Designing a minibinder against Ribonuclease VapC

A tryptophan, set among leucines, phenylalanines and arginines, marks the mostly helical site considered here on Ribonuclease VapC from Spirochaetales. The binder is a helical miniprotein of 70 residues.

Target sequence: MEYLCDTNVVGELMRREPDPRLLQWFRTMDRVFISVITVEETLFGLRRKGLVHKEAWFRRFLLGAAEVVPVDGETAAWAGERRGEHAAAGMTRTQADALIAACAWRRGLVVATRNVRDFEGYGLPVFNPFDQR

Starting binder sequence: NEREEYEELFEELLEKMEVYDELIEEYEAYGEEDFEDPEEYEEHQEEHKELNKIYFKLWLLAQEVAAKLQ

Backbone model:
Amino acid sequence: MEYLCDTNVVGELMRREPDPRLLQWFRTMDRVFISVITVEETLFGLRRKGLVHKEAWFRRFLLGAAEVVPVDGETAAWAGERRGEHAAAGMTRTQADALIAACAWRRGLVVATRNVRDFEGYGLPVFNPFDQR
Amino acid sequence: NEREEYEELFEELLEKMEVYDELIEEYEAYGEEDFEDPEEYEEHQEEHKELNKIYFKLWLLAQEVAAKLQ
Repeated sequence: MEYLCDTNVVGELMRREPDPRLLQWFRTMDRVFISVITVEETLFGLRRKGLVHKEAWFRRFLLGAAEVVPVDGETAAWAGERRGEHAAAGMTRTQADALIAACAWRRGLVVATRNVRDFEGYGLPVFNPFDQR
Repeated sequence: NEREEYEELFEELLEKMEVYDELIEEYEAYGEEDFEDPEEYEEHQEEHKELNKIYFKLWLLAQEVAAKLQ
């Protein structure tokens, strides 16, 4: 079972004291996947705040613990189609979330997120590493 | 005692992380132009990646030990 972590899960790993439930789940894996969209969002947030030590940590995370999933044409098309279908049905989805979901779809991955509702409706397996149901 | 053992382990992990941090920085000082043979550069990149994997495993272990000291 392999997971694609959304941007908020990656952000929690970078906190001074990450949630122990997340750490317990995370240590059971050799690696996780993240979307190229999460790379952009994370570096934007870290650079905007001048968090140079967290930027260094994140670069090591990318090389040592993660595999980055790109957005190719098929990934982008799927994201646009799903977001369009959701909008037509009255559900507004962010572009970033749709692309992150599409990366998980492209590689057959489970979406790991605290906010399961943000990723419901894409027909993908979704897992909350902060919840022990 | 058990707490003192965890404190010593935590400090040892931090020291090992620092050693790997310095090694990683040494590897990052060299780019493709510093190698005559593309295969040597590829090997350098694989070694760089492996050092980062070790660093991250040490980081995870340090977080687990730190949680026990709470």

Nothing here is measured by experiment; all structures and binding effects are computational predictions.

At the start, the binder's second helix supplies most of the contacts, with its Phe56 and Trp59 both resting against target Trp57. Its first helix reaches target Arg60 through Asp21. Each round mutates the best design so far and is judged against it.

Round 1. Problem: Is Asp21→Tyr + His48→Val predicted to improve on the starting design? Solution: No, it is a step backward. Binder Asp21 originally forms a salt bridge with target Arg60, while His48, on the binder's second helix, only grazes target Leu63. The variant cannot be placed reliably on the target, so its contacts are unknown and neither mutation can be singled out. The starting design stays.

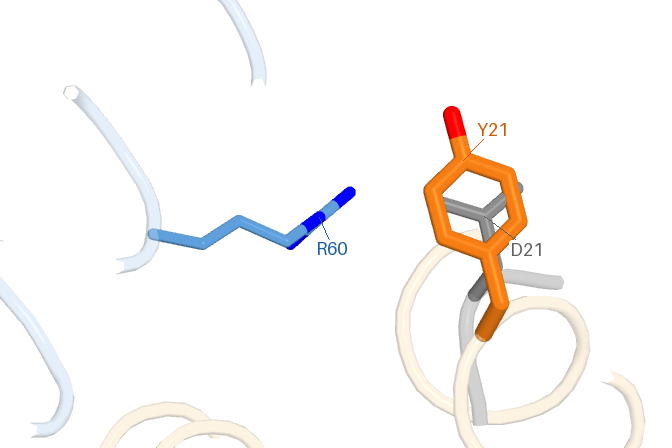
Asp21→Tyr beside target Arg60, with the old side chain in gray, the new one in orange and the target residue in blue. Each close-up shows one of several predicted models, with close polar atoms joined by dashes; a bond that most other predictions lack is treated as absent in the text.

Round 2. Problem: Does Asp21→Leu + Glu64→Asp tend to improve or spoil predicted binding? Solution: It seems to do neither, and is set aside. Binder Leu21 still lies against target Arg60 but cannot pair with its charge. That arginine instead forms salt bridges with binder Glu25 and Glu28, which may compensate, and touches binder Asn52 in place of Tyr55. On the second helix, the shorter acid at position 64 keeps the salt bridge to target Arg27.

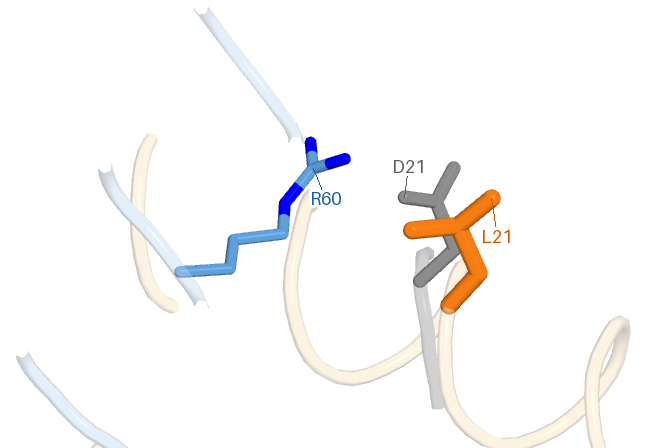
Asp21→Leu next to target Arg60.

Round 3. Problem: The claim is that Asn52→Asp + Tyr55→Lys makes a better binder. Agree or disagree? Solution: Disagree; it is predicted to bind far worse. Before mutation, these second-helix residues lean on target Leu63 and Arg60, respectively. Afterward, no dependable binding arrangement emerges. Placing an acid near a leucine and a positive charge near an arginine could both be costly, but the effects cannot be separated.

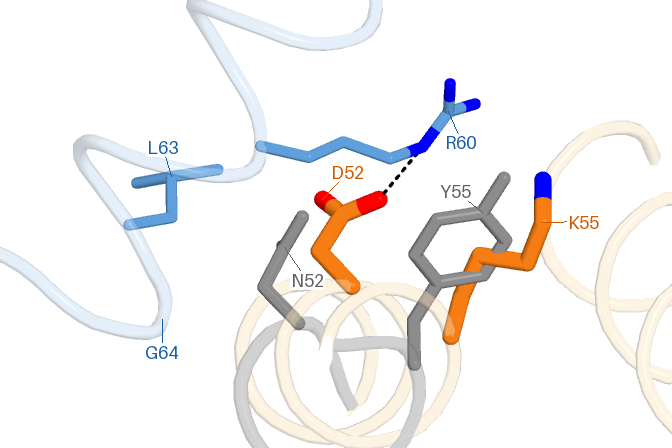
Asn52→Asp + Tyr55→Lys with target Arg60, Leu63 and Gly64.

Round 4. Problem: Suppose Glu64→Leu is present. Would this be a poorer binder? Solution: No, the prediction is a far better one. Binder position 64 gives up its salt bridge with target Arg27 and settles against target Leu23 and Gln24. Binder Leu60 also gains contact with that target leucine. The likely lesson is that covering this nonpolar surface is worth more than a charge pair that must compete with water. The mutation is carried forward.

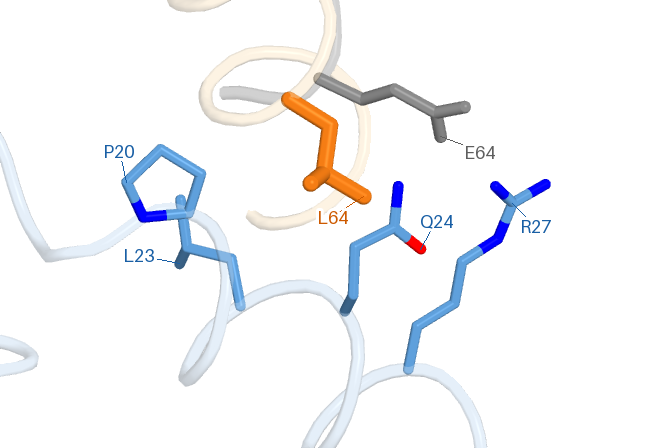
Glu64→Leu among target Pro20, Leu23, Gln24 and Arg27.

Round 5. Problem: Does the design bind the target better with Asn52→Ser + Ala67→His? Solution: Yes, it is computed to bind better. The smaller Ser52 keeps the binder's contact with target Leu63. Near the end of the second helix, His67 rests on target Pro20, which alanine scarcely reaches. Binder His48 and Lys49 also come against target Leu63, and binder Glu28 pairs with target Arg60. A ring against proline is plausibly helpful, though neither mutation is tested alone. Both are kept.

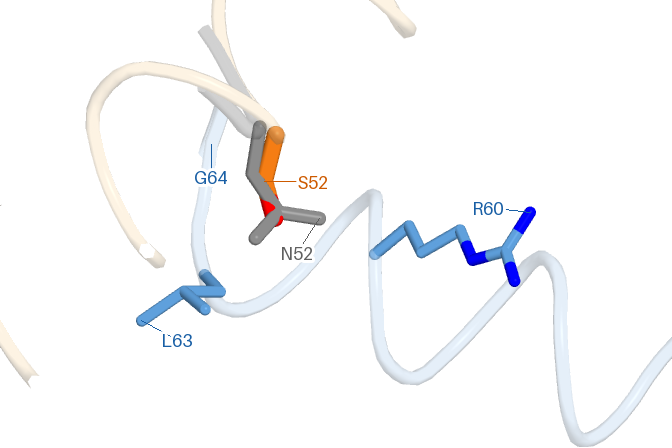
Asn52→Ser near target Arg60, Leu63 and Gly64.

Round 6. Problem: Does Phe56→Pro + Leu64→Val retain less predicted affinity than the best design so far? Solution: Yes, far less. Binder Phe56 normally nestles among target Phe26, Trp57, Phe61 and Ala65, while binder Leu64 covers target Leu23, Gln24 and Arg27. The variant yields no trustworthy model of the complex. Proline removes the aromatic ring and lacks the backbone hydrogen a helix needs, making it a reasonable suspect, but the shorter valine may contribute too.

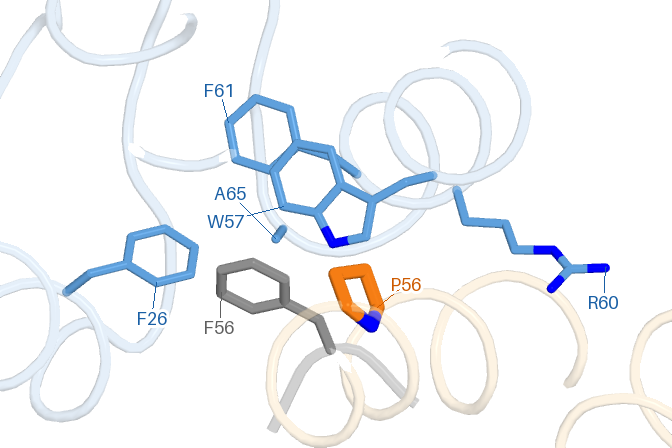
Phe56→Pro with target Phe26, Trp57, Arg60, Phe61 and Ala65.

Round 7. Problem: Is Glu25→Gly + Lys57→Glu predicted to be an improvement on the best design so far? Solution: No, it is roughly equal. Binder Glu25 only brushes target Arg60, and glycine has no lasting contact. Neither lysine nor glutamate at binder position 57 holds on to the target. Elsewhere, binder Lys53 pairs with target Asp30 and binder Leu64 reaches target Pro20, without evident net benefit. Neither mutation is kept.

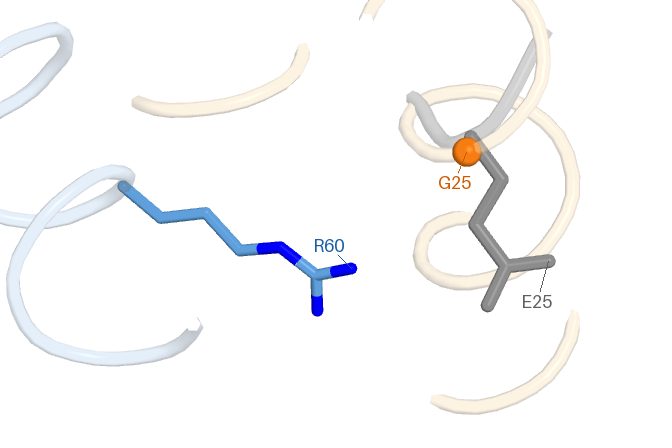
Glu25→Gly near target Arg60.

Round 8. Problem: Is Lys49→Trp + Trp59→Tyr expected to improve or spoil binding? Solution: It tends to spoil it, and the pair is dropped. Binder position 49 touches target Leu63 with either side chain. At binder position 59, tryptophan contacts target Leu13, Leu23 and Trp57, whereas tyrosine stays against Trp57 and hydrogen-bonds to the Leu13 backbone. Binder Gln63 and Leu64 gain target Pro18 and Pro20, respectively, while binder Leu60 loses target Leu23. These mixed changes do not reveal which mutation is responsible.

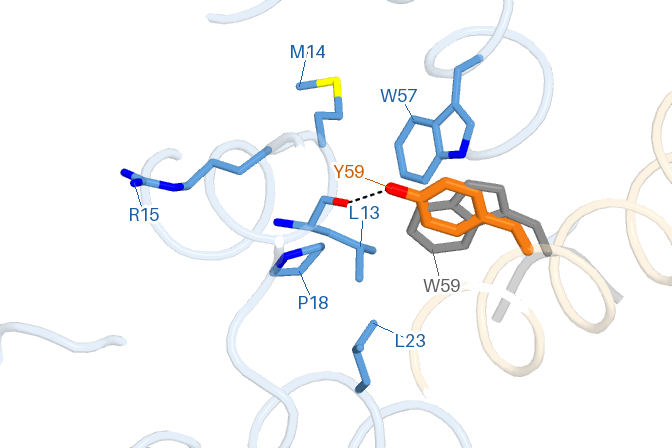
Trp59→Tyr among target Leu13, Met14, Arg15, Pro18, Leu23 and Trp57.

Round 9. Problem: The claim is that Leu51→Ala gives a better binder. Agree or disagree? Solution: Disagree; predicted binding is about equal. Although it lies on the binder's second helix, position 51 makes no persistent target contact with either side chain, which probably explains the tolerance. The salt bridge from binder Glu28 to target Arg60 disappears at little apparent cost. Leucine stays.

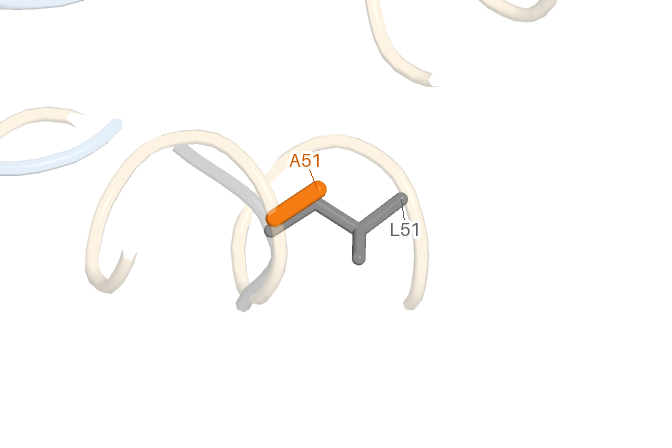
Leu51→Ala, with no target residue near enough to draw.

Round 10. Problem: Suppose the design carries Leu61→Phe. Would it become a poorer binder? Solution: No, it is modelled as about as good as before. Neither side chain at binder position 61 engages the target steadily, and the other contacts are unchanged. Extra hydrophobic bulk presumably offers little without a surface to cover. The mutation is not adopted.

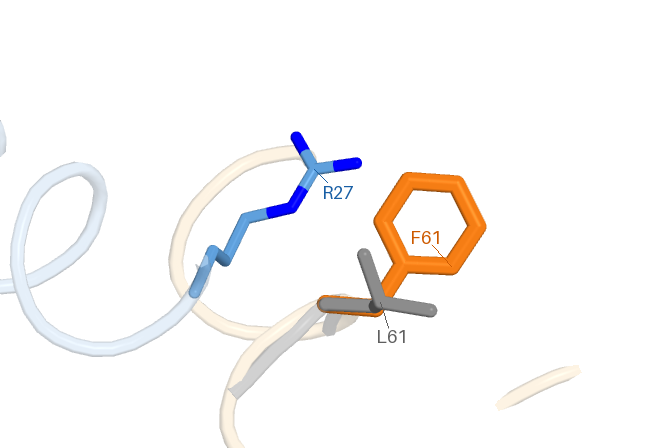
Leu61→Phe near target Arg27.

Round 11. Problem: Is predicted binding better with Glu28→Lys + Lys49→Arg? Solution: No, it is about the same. Reversing the charge at binder position 28 removes its salt bridge to target Arg60, but binder Glu25 takes up the pairing. Binder Arg49 lies against target Leu63 as lysine does. The acids of the first helix appear able to stand in for one another. The best design so far is unchanged.

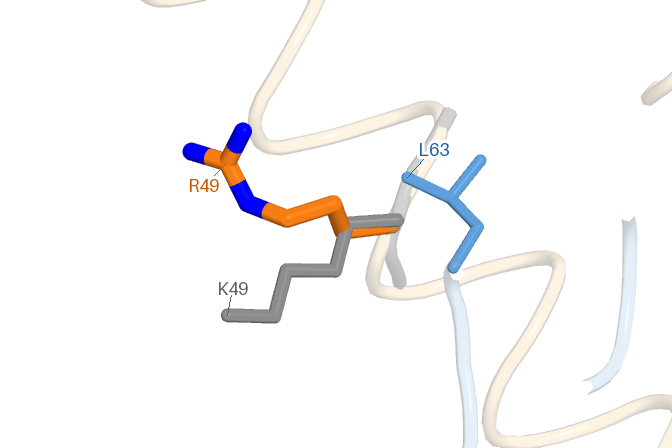
Lys49→Arg beside target Leu63.

Round 12. Problem: Does Leu64→Asn + His67→Met retain less computed affinity than the best design so far? Solution: Yes, much less. Binder Asn64 hydrogen-bonds to target Arg27 but loses leucine's packing across target Leu23, Gln24 and Arg27. Binder Met67 preserves the contact with target Pro20. Binder Lys49 and Leu60 also part from target Leu63 and Leu23, respectively. A polar residue at position 64 is the likelier cause, given round 4, although methionine may share the blame.

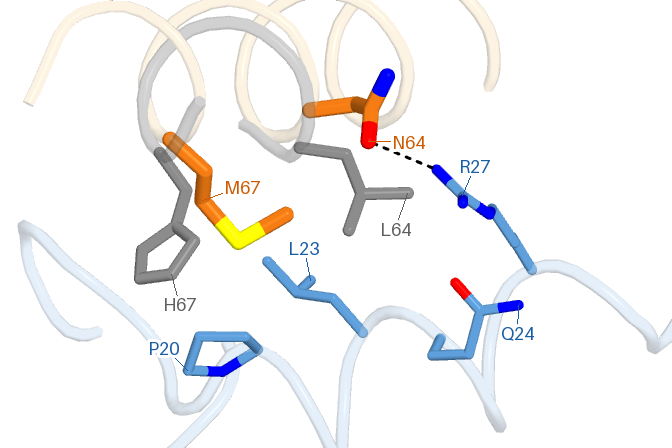
Leu64→Asn + His67→Met with target Pro20, Leu23, Gln24 and Arg27.

Round 13. Problem: Is Leu64→Phe predicted to improve on the best design so far? Solution: No, it is a step backward. Where leucine fits against target Leu23, Gln24 and Arg27, the ring merely skims the latter two. Binder Trp59 loses target Leu13 and binder Leu60 loses target Leu23, though binder Gln70 gains a hydrogen bond to target Glu17. Being hydrophobic seems insufficient here: the larger, flat side chain probably fits less well.

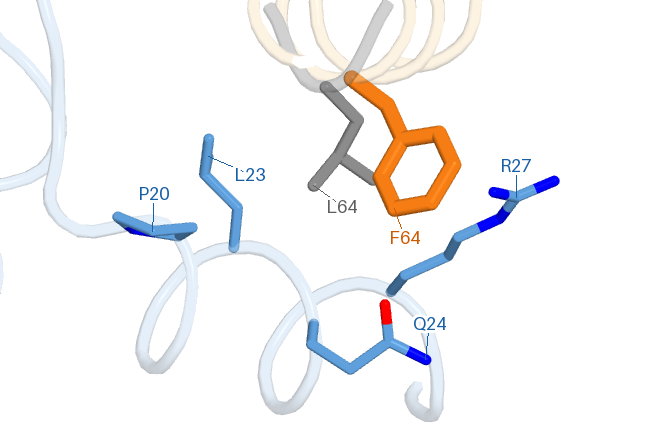
Leu64→Phe beside target Pro20, Leu23, Gln24 and Arg27.

Round 14. Problem: Does Phe56→Ile + Trp59→Tyr tend to improve or spoil modelled binding? Solution: It tends to improve it, and both mutations are carried forward. Binder Ile56 keeps target Trp57 and Phe61, trading target Phe26 and Ala65 for Arg60. Binder Tyr59 again exchanges packing on target Leu13 and Leu23 for a hydrogen bond to the Leu13 backbone, while staying against Trp57. Binder Ser52, Gln63 and Leu64 gain target Arg60, Pro18 and Pro20, respectively; binder Glu28 and Leu60 lose target Arg60 and Leu23. The same tyrosine appears in the setback of round 8, so its companion mutation seems to matter, and its own contribution remains unknown.

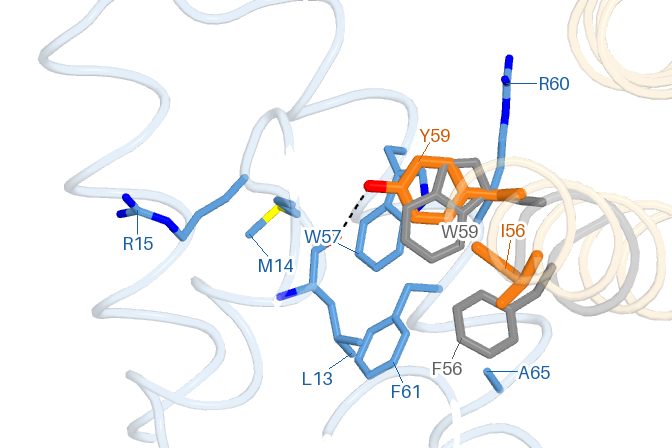
Phe56→Ile + Trp59→Tyr with target residues including Leu13, Trp57, Arg60 and Phe61.

Round 15. Problem: The claim is that Ile24→Val + Lys53→Glu beats the best design so far. Agree or disagree? Solution: Disagree; it is expected to bind worse. Binder position 24, on the first helix, still touches target Arg60, and position 53, on the second, still touches target Gly64. Contacts shift elsewhere: binder Tyr59 loses its backbone hydrogen bond, for example, while binder Lys49 gains one to the backbone of target Leu63. The new glutamate may be repelled by nearby target Asp30, but the contacts offer no clear explanation.

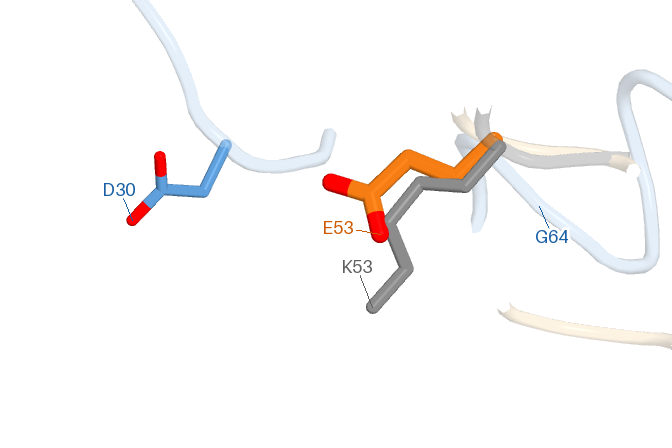
Lys53→Glu with target Asp30 and Gly64.

Round 16. Problem: Suppose Tyr27→Lys + Leu61→Glu is present. Would this be a poorer binder? Solution: No, it is predicted to be about as good as before. Binder position 27 has no stable target contact either way. Binder Glu61 turns leucine's glancing contact with target Arg27 into a salt bridge, while binder Leu60 loses that arginine. Binder Gln70 hydrogen-bonds to target Glu17. The added polar contacts bring no evident net gain, and neither mutation is kept.

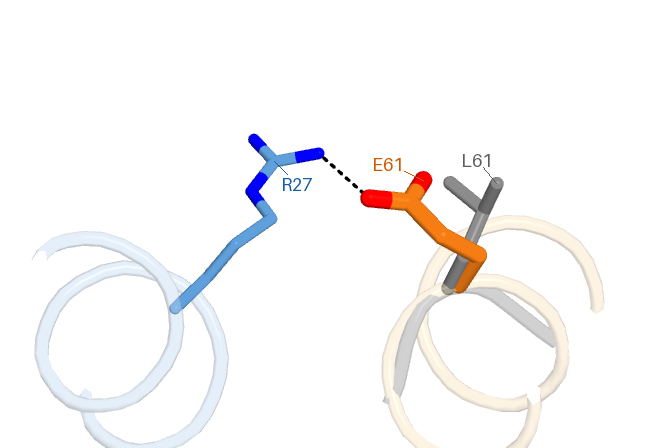
Leu61→Glu beside target Arg27.

The best design overall comes from round 14 and carries Asn52→Ser + Phe56→Ile + Trp59→Tyr + Glu64→Leu + Ala67→His. It is predicted to bind far better than the start, and its interface is modelled with confidence.

Final binder sequence: NEREEYEELFEELLEKMEVYDELIEEYEAYGEEDFEDPEEYEEHQEEHKELSKIYIKLYLLAQLVAHKLQ

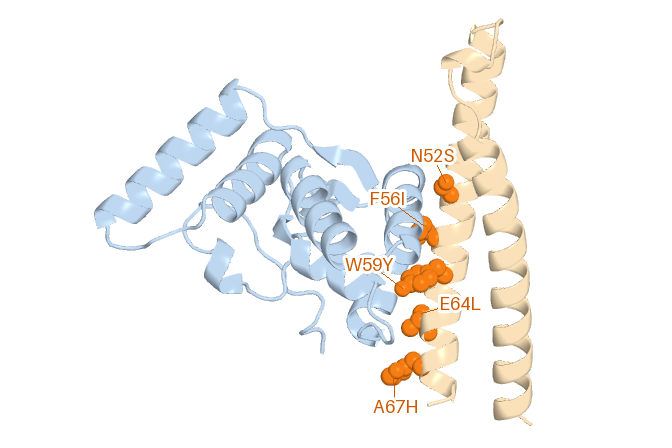
The whole final complex, with the target pale blue, the binder pale orange and side chains that differ from the start as orange spheres.

Against this target, the predictions favor a well-fitted, largely nonpolar face on the binder's second helix. The clearest preference is leucine at position 64, covering target Pro20, Leu23, Gln24 and Arg27. Around target Trp57, they favor binder Ile56 and Tyr59 as a pair: a branched hydrophobic side chain and an aromatic one that can hydrogen-bond to the target backbone. Binder Leu60 covers target Phe26 and Arg27. A small serine at binder position 52 and a histidine at 67, reaching target Leu63 and Pro20, are likewise favored together.

Around target Arg60, the favored design keeps binder Ile24 and Tyr55 for packing and a first-helix acid for a salt bridge, though which acid supplies it seems flexible. The predictions argue against acidic, small polar or bulky aromatic side chains at binder position 64. On the weaker evidence of paired mutations, they also discourage proline at 56, new charges at 52 and 55, tryptophan at 49 and an acid at 53. Mutations at binder positions that scarcely meet the target, such as 27, 51, 57 and 61, offer little predicted benefit.